Side-chain changes in a minibinder against ZapA

The surface covered by the binder on cell division protein ZapA, from Nitrososphaerota, was mostly helical. It included a short loop, several aromatic and aliphatic side chains, and a number of acidic residues. The binder was a helical miniprotein of 94 residues. All structures and binding outcomes described here were computed, and none was measured.

Target sequence, possibly a single domain of the protein: MITKQITVNGNTYKVILTDQVISYVNSLKRLYENTSYEDPETFEQVSSEIAATVGEIATAIDPPADEGDLDGIIQEIIRSVDSRAAEMEQQLSKSRSSR

Starting binder sequence: SRPPPETLREALAEFHRQFFGIIEDIPVSPEDARSIDLVLLFAAARAVKDFQDMDAAGEPVTLEVIDEAVAYIRREKAELVRQAQEAAEEARRQ

A model of the two together, with the target as the first chain:
Amino acid sequence: MITKQITVNGNTYKVILTDQVISYVNSLKRLYENTSYEDPETFEQVSSEIAATVGEIATAIDPPADEGDLDGIIQEIIRSVDSRAAEMEQQLSKSRSSR
Amino acid sequence: SRPPPETLREALAEFHRQFFGIIEDIPVSPEDARSIDLVLLFAAARAVKDFQDMDAAGEPVTLEVIDEAVAYIRREKAELVRQAQEAAEEARRQ
Repeated sequence: MITKQITVNGNTYKVILTDQVISYVNSLKRLYENTSYEDPETFEQVSSEIAATVGEIATAIDPPADEGDLDGIIQEIIRSVDSRAAEMEQQLSKSRSSR
Repeated sequence: SRPPPETLREALAEFHRQFFGIIEDIPVSPEDARSIDLVLLFAAARAVKDFQDMDAAGEPVTLEVIDEAVAYIRREKAELVRQAQEAAEEARRQ
């Protein structure tokens, strides 16, 4: 349970990065990486999955995101998840090397 | 000269075409570009959901509605790019 404090447009939010939130962020990244957006039917399907996933992530934002702040908060959540994953991978690499 | 969409499918195809024009080239680092692309895709997904809801309610998804959604995404891209470029410039000065 990692809590991040994010400031967007002068407003401060707390975000709890549970394993579930991290999983949703990774799902967004996979949808982006593995889906062709050049086909409108695929775009519509992917968009529905993205909207549902982002809705789940938004429930972790306290207070609920104000008008216009949500996208900035999501960007910082994605950056936080990426930074945590990179730090954990580096830490595991060091542990294996010390054996 | 753009024909008005007569179906939800036509409206989504027009929105899709304009959205991909927005996300083609983002002048920031690759890491920031990916983060911005994801956020813009999220905004596009909200718009698609709104269009689907309008269609289900019997409300037409007109070119004006599509253009307003596209304009919002263009403004969002510009702001996110501005923020990323300013953060990169600040880091270089320190």

In the starting model, binder helix 1 lay against target Y37, P40 and F43. Helix 2 covered a broader area that included target Y32, I50 and I74, and helix 3 approached target D71. Each trial made one mutation in the reference, meaning the best design up to that point, and was compared with it. Residues of ZapA are marked "target" throughout, and all others belong to the binder.

1. F20V shortened a helix 1 side chain that rested against target Y37 and F43. The prediction flagged little change in affinity, and the reference was retained. Valine kept the contact with target Y37, while both it and A44 lost touch with target F43. Those particular contacts therefore seemed dispensable.

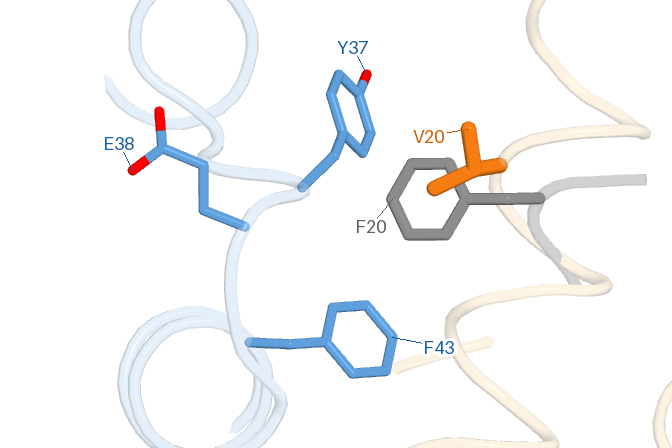
F20V is shown with the old side chain in gray, the new one in orange, and target Y37, E38 and F43 in blue. Throughout, dashed lines are the polar contacts of just the one model drawn; the text goes by what most predictions agree on, which may be fewer bonds.

2. R34D reversed the charge of a helix 2 residue that lay against target Y32 and formed a salt bridge with target E33. The computed effect on binding was neutral, and the mutation was set aside. Aspartate lost the bridge and only grazed target Y32. Ion pairs compete with hydration, which may explain why this one seemed to contribute little.

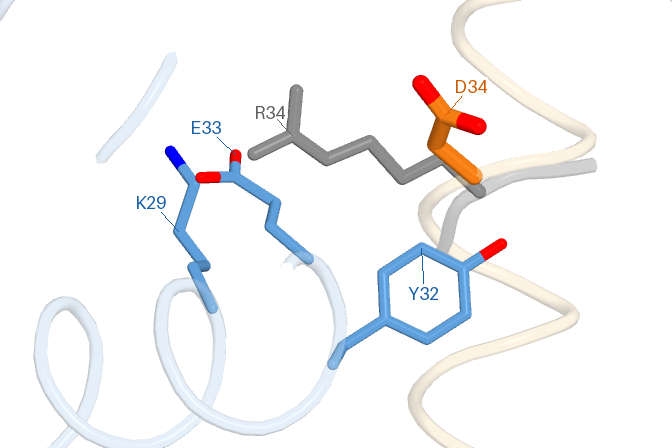
R34D is shown beside target K29, Y32 and E33.

3. D37N removed the charge from a helix 2 residue that touched target Y32 and hydrogen-bonded to it. The variant's predicted affinity was similar to that of the reference, so D37 stayed. Asparagine made only marginal contact with the tyrosine, suggesting that the hydrogen bond was not essential.

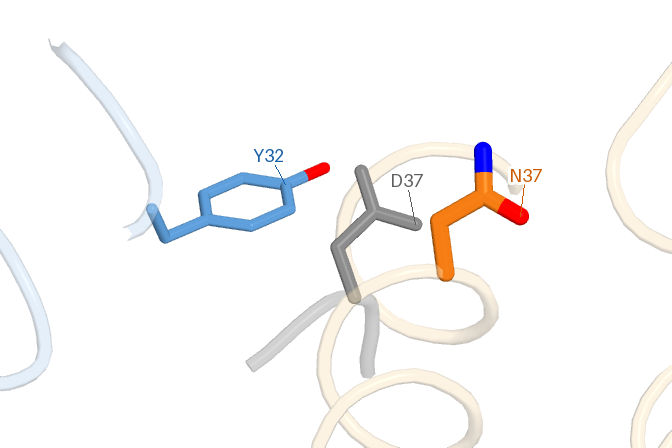
D37N is shown with target Y32.

4. Y72W enlarged an aromatic residue of helix 3 that just reached target D71. With this mutation present, the binder's modelled hold stayed about the same, and tyrosine was retained. Tryptophan found no consistent partner on the target, and L41 lost its contact with target Y37. The larger ring apparently added no useful surface.

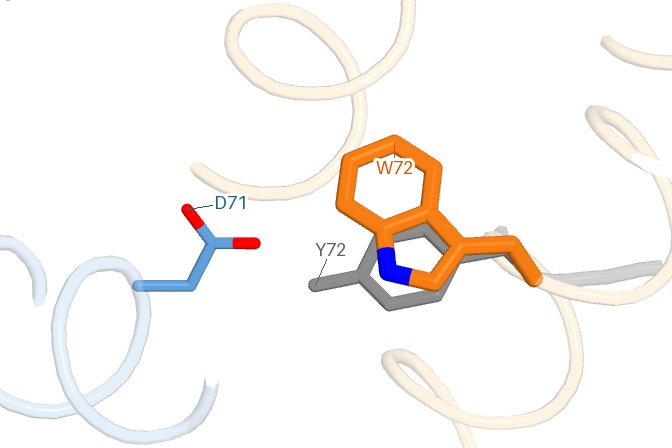
Y72W is shown with target D71.

5. E76W replaced a helix 3 glutamate that sat against target D71, where two negative charges were close together. There was reason to expect stronger binding, and the variant became the reference. Tryptophan lay across target D71 and G72. Elsewhere, R46 reached target L70, Y72 settled against target D71, and Q83 hydrogen-bonded to target Q75. The salt bridge from D32 to target R79 was lost, as were the contacts of V39 with target D71 and A44 with target F43. The gain probably combined relief of repulsion with the fit of a flat ring over glycine, which leaves the helix backbone accessible.

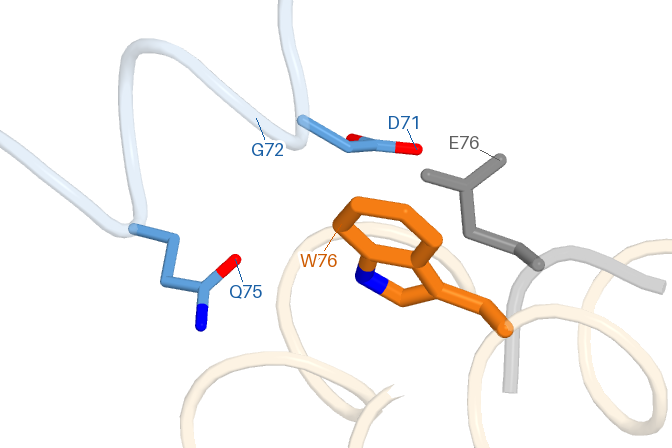
E76W is shown beside target D71, G72 and Q75.

6. R46H altered a helix 2 arginine that touched target L70 and formed a salt bridge with target D71. The prediction flagged a possible loss of affinity, and arginine was kept. Histidine still reached target L70 but made no bridge, and Y72 lost its contact with target D71. Being shorter and usually uncharged, histidine was probably a poorer partner for the carboxylate.

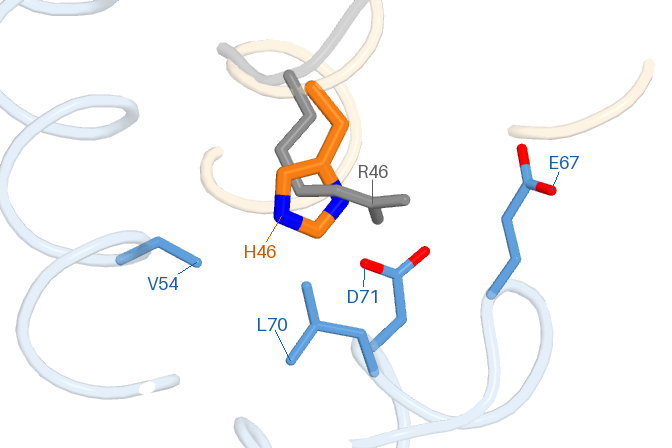
R46H is shown among target V54, E67, L70 and D71.

7. L12M put a longer, more flexible side chain in helix 1, where leucine rested on target E44. Its predicted effect on binding was neutral, leaving the reference unchanged. Methionine touched the same glutamate, so its extra reach appeared to offer nothing.

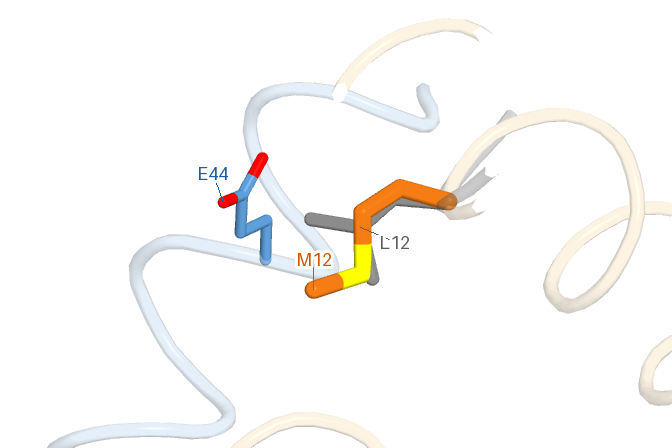
L12M is shown with target E44.

8. L12V shortened that same leucine beside target E44. Computed affinity was higher than for the reference, and the mutation was carried forward. Valine preserved the contact, and V48 also came against target E44. Meanwhile H16 no longer packed against target Y37, D37 lost its hydrogen bond to target Y32, and L38 left target I78. A compact side chain may have let the helices seat more comfortably than leucine or methionine did, although these mixed changes did not establish a cause.

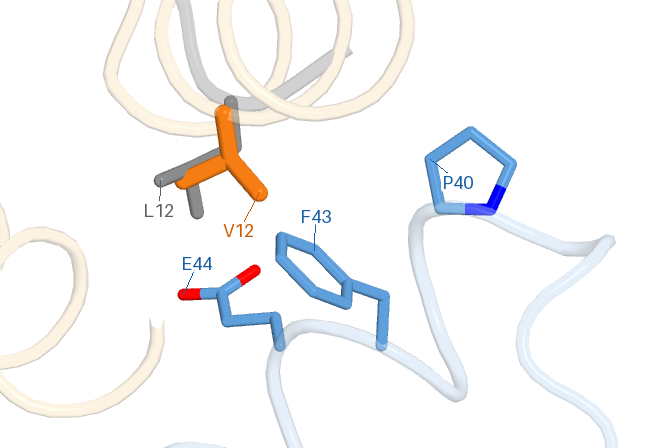
L12V is shown beside target P40, F43 and E44.

9. R9K exchanged one basic residue for another in helix 1, where arginine touched target E41. With lysine in place, the binder's hold was predicted to stay much as it was, and R9 remained. Lysine only brushed target E41, which suggested that close packing there mattered little.

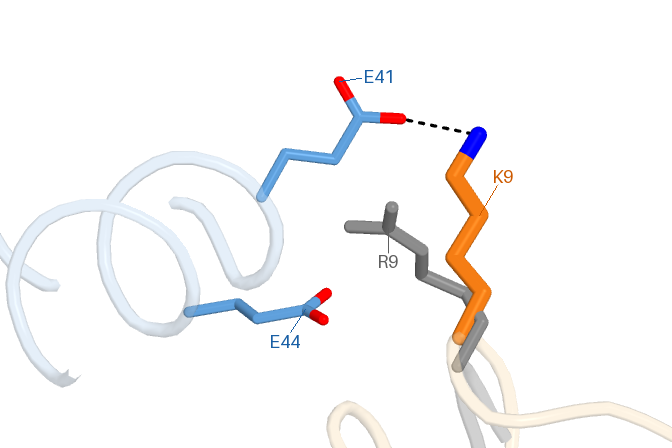
R9K is shown with target E41 and E44.

10. A43V enlarged a helix 2 alanine that scarcely reached target D71. Binding was expected to be neither stronger nor weaker, and the mutation was not kept. Both valine and F42 now lay against target D71, and D37 regained its hydrogen bond to target Y32. However, F42 left target L28 and I50, and R34 left target Y32. The gains and losses may have cancelled.

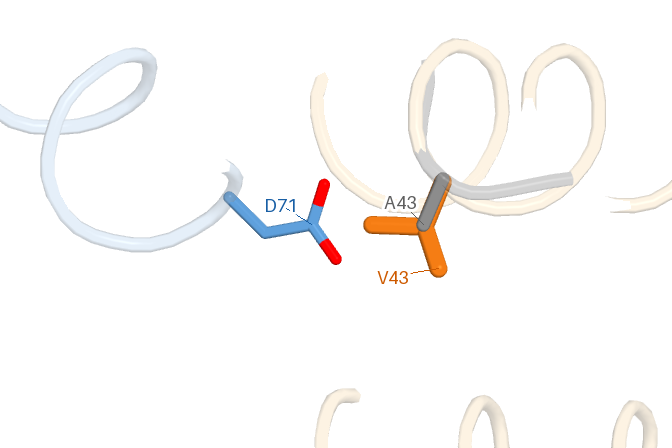
A43V is shown with target D71.

11. W76R put a positive charge in place of the helix 3 ring covering target D71 and G72. The prediction pointed to a loss of affinity, so tryptophan stayed. The new arginine formed a salt bridge with target D71, but R46 lost its own bridge and Y72 its contact with that residue. Target Q75 hydrogen-bonded to S35 instead of Q83. The variant seemed to have traded one ion pair for another while giving up the ring's packing, implying that tryptophan did more than remove an acid.

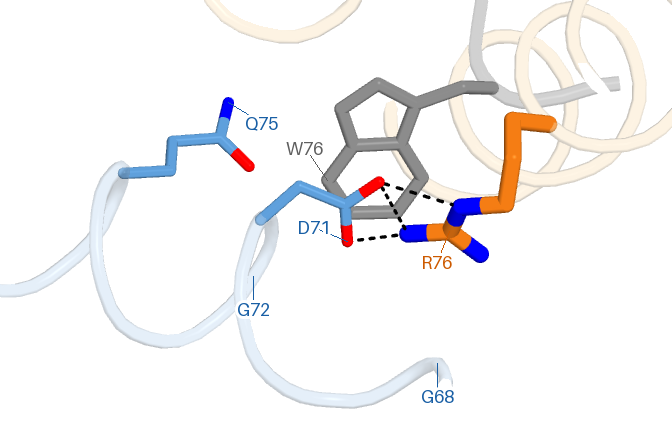
W76R is shown among target G68, D71, G72 and Q75.

12. F20L changed the helix 1 phenylalanine, which in this reference rested only on target Y37. The modelled effect on binding was favorable, and the variant became the reference. Leucine touched target Y37 only lightly. H16 gained a contact with target D39, while R9 left target E41 and R34 left target Y32. These contacts did not readily explain the gain. A medium-sized side chain may have suited the target loop better than phenylalanine or valine, though valine had been tried in an earlier reference.

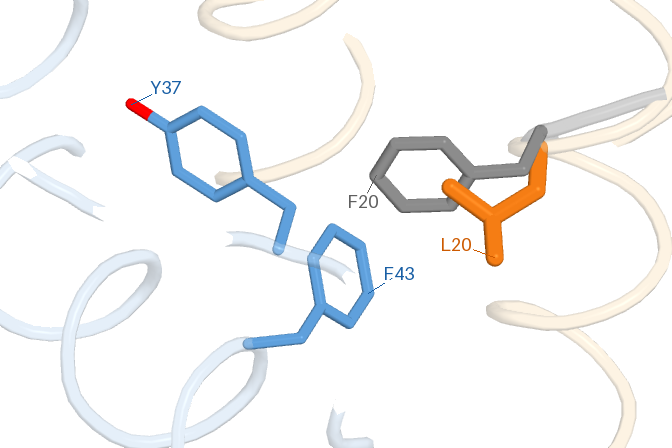
F20L is shown beside target Y37 and F43.

13. F19I replaced a helix 1 ring that lay against target F43. Predicted affinity was lower than for the reference, and phenylalanine was retained. Isoleucine made no persistent contact with the target. A salt bridge from R9 to target E41 and a hydrogen bond from D37 to target Y32 appeared, but evidently did not compensate. The position probably needed the reach and flat face of an aromatic ring.

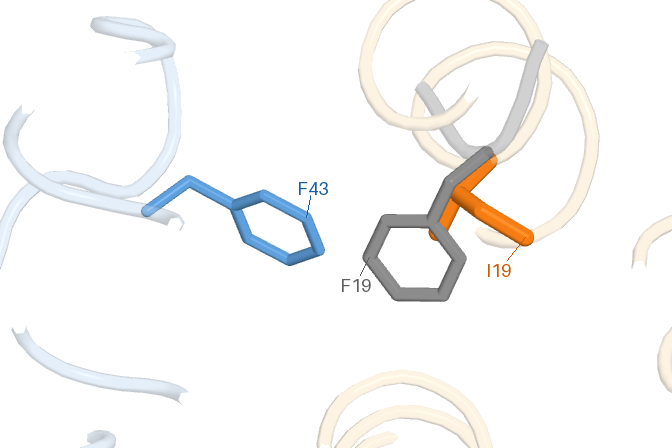
F19I is shown with target F43.

14. Q83F substituted a nonpolar ring for a helix 3 glutamine that hydrogen-bonded to target Q75 and R79. With this mutation present, the binder's hold was predicted to loosen greatly, and Q83 was kept. Phenylalanine could not make those bonds and found no stable contact in exchange. Elsewhere, R9 bridged to target E41, H16 packed against target Y37, and D37 bonded to target Y32. So large a decline despite these additions suggested that the glutamine was an important polar anchor.

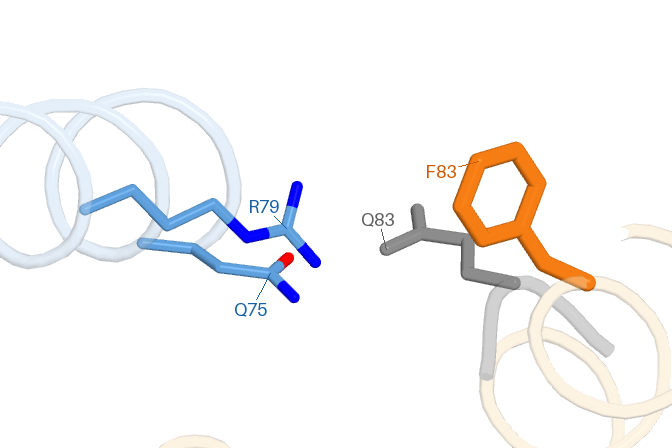
Q83F is shown with target Q75 and R79.

15. D37R reversed the charge of the helix 2 aspartate, which now touched target Y32 without a hydrogen bond. There was reason to expect weaker binding, and the reference stood. Arginine still lay against target Y32, while R9 bridged to target E41, V39 reached target Q75, and F42 reached target V54. The contacts did not account for the loss. Since asparagine had been tolerated, added bulk or positive charge was a likelier cause than removal of the acid.

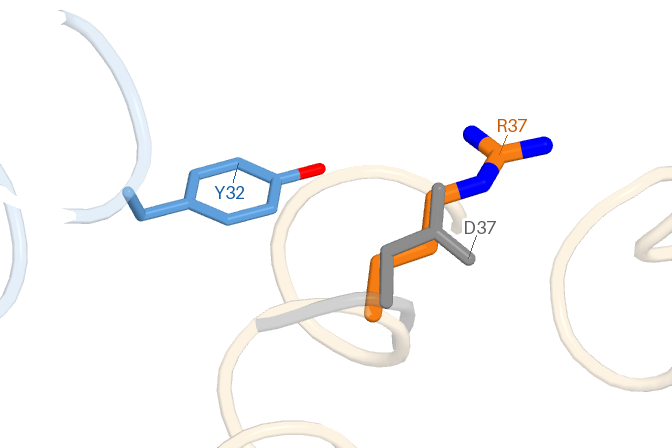
D37R is shown with target Y32.

16. F42V reduced a helix 2 side chain that sat among target L28, I50 and I78. The prediction flagged a possible gain in affinity, and the mutation was carried forward. Valine rested on target I74 instead, and L38 shifted from target K29 to target L28. R9 formed its salt bridge with target E41, and D37 its hydrogen bond with target Y32. The ring may have been too bulky for helix 2 to settle well on this hydrophobic patch.

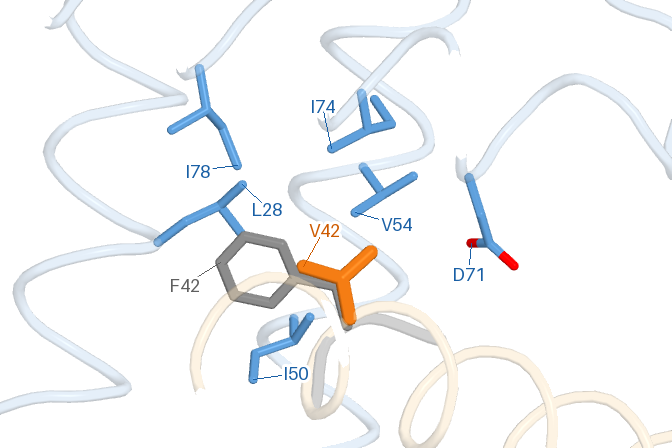
F42V is shown among target L28, I50, V54, I74 and I78.

17. R9H replaced the helix 1 arginine now paired with target E41. Its computed effect on binding was neutral, and arginine stayed. Histidine gave up the salt bridge and hydrogen-bonded to target E44, which lost its bond to Q52. Together with the lysine variant, this suggested a position tolerant of different polar side chains.

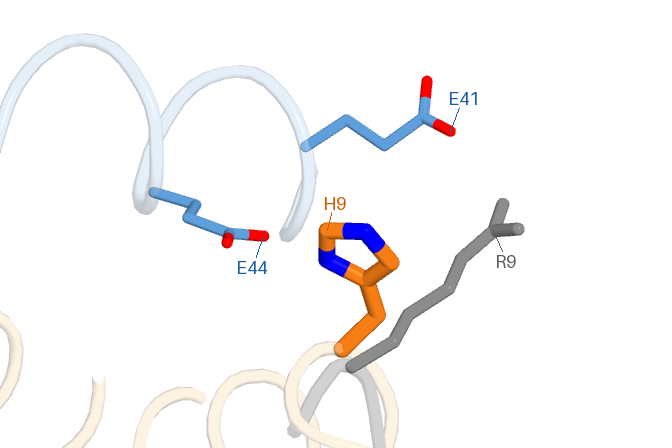
R9H is shown with target E41 and E44.

18. V48D introduced an acid into helix 2, where valine touched target F43 and S47. The variant's modelled affinity was similar to that of the reference, and it was not adopted. Aspartate kept the contact with target S47 but left target F43 and lay near the like charge of target E44. V42 gained a contact with target V54, while V12 left target E44 and Q52 lost a hydrogen bond to target S48. The contacts did not explain why this apparently unfavorable charge was tolerated.

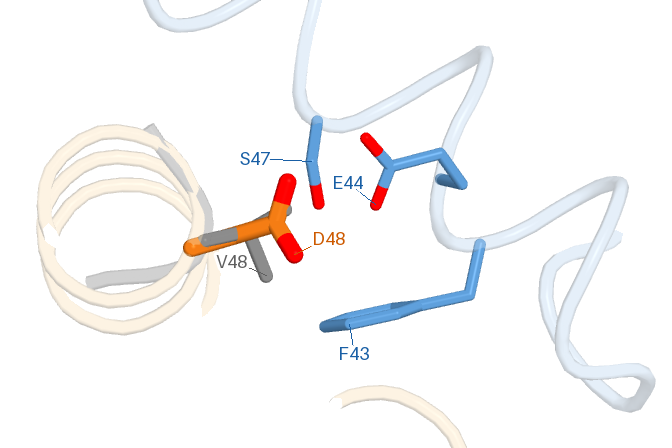
V48D is shown beside target F43, E44 and S47.

19. V42A trimmed the helix 2 valine that rested on target I74. With alanine present, the binder's hold was expected to loosen, so valine was kept. Alanine lost that contact and only skimmed target I50 and V54. L38 reached target K29 and L80 reached target Q75, but V12 no longer packed against target F43, nor R46 against target D71. The site appeared to prefer an intermediate size, with phenylalanine too large and alanine too small.

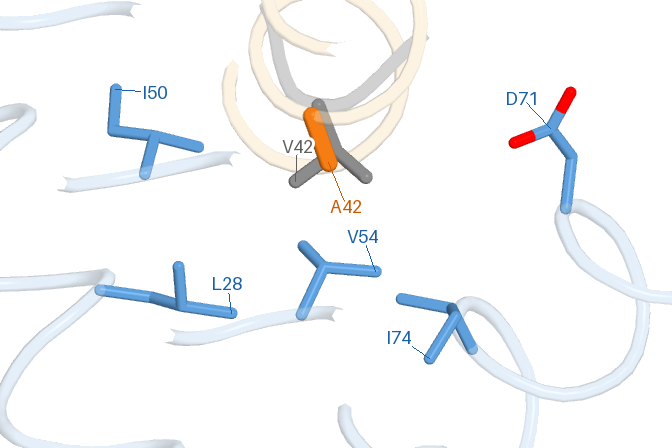
V42A is shown among target L28, I50, V54 and I74.

The best design was L12V/F20L/F42V/E76W. Its predicted binding was far better than that of the starting design, and its interface was modelled with confidence.

Final binder sequence: SRPPPETLREAVAEFHRQFLGIIEDIPVSPEDARSIDLVLLVAAARAVKDFQDMDAAGEPVTLEVIDEAVAYIRRWKAELVRQAQEAAEEARRQ

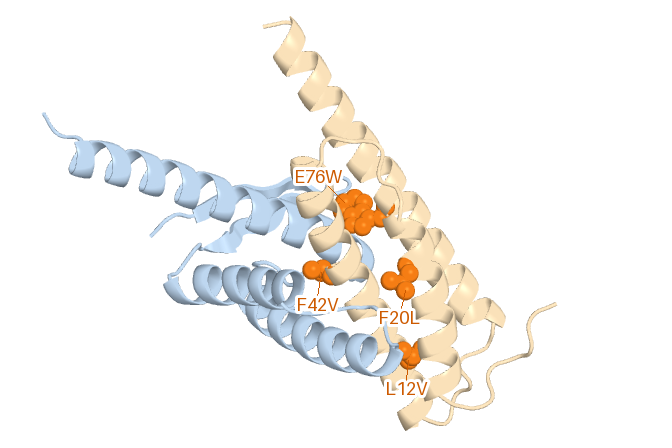
The whole final complex is shown with the target in pale blue, the binder in pale orange, and the side chains that differ from the start as orange spheres.

Along helices 1 and 2, the predictions favored nonpolar side chains matched in size to their sites: valine at position 12 beside target F43 and E44, leucine at 20 beside target Y37, and valine at 42 against target I74. Position 19 did better with an aromatic ring against target F43. F15, H16, L38 and L41 also lined the final interface, although their contributions were not tested. Positions 9, 34, 43, 48 and 72 accepted the substitutions tried with little predicted effect.

Around the target helix bearing D71, G72, Q75 and R79, the predictions favored arginine at binder position 46 for a salt bridge, tryptophan at 76 for broad packing, and glutamine at 83 for hydrogen bonds. They argued against histidine at 46, glutamate or arginine at 76, isoleucine at 19, arginine at 37, and either phenylalanine or alanine at 42. Most strongly, they favored keeping the hydrogen-bonding side chain at position 83 over replacing it with a nonpolar ring.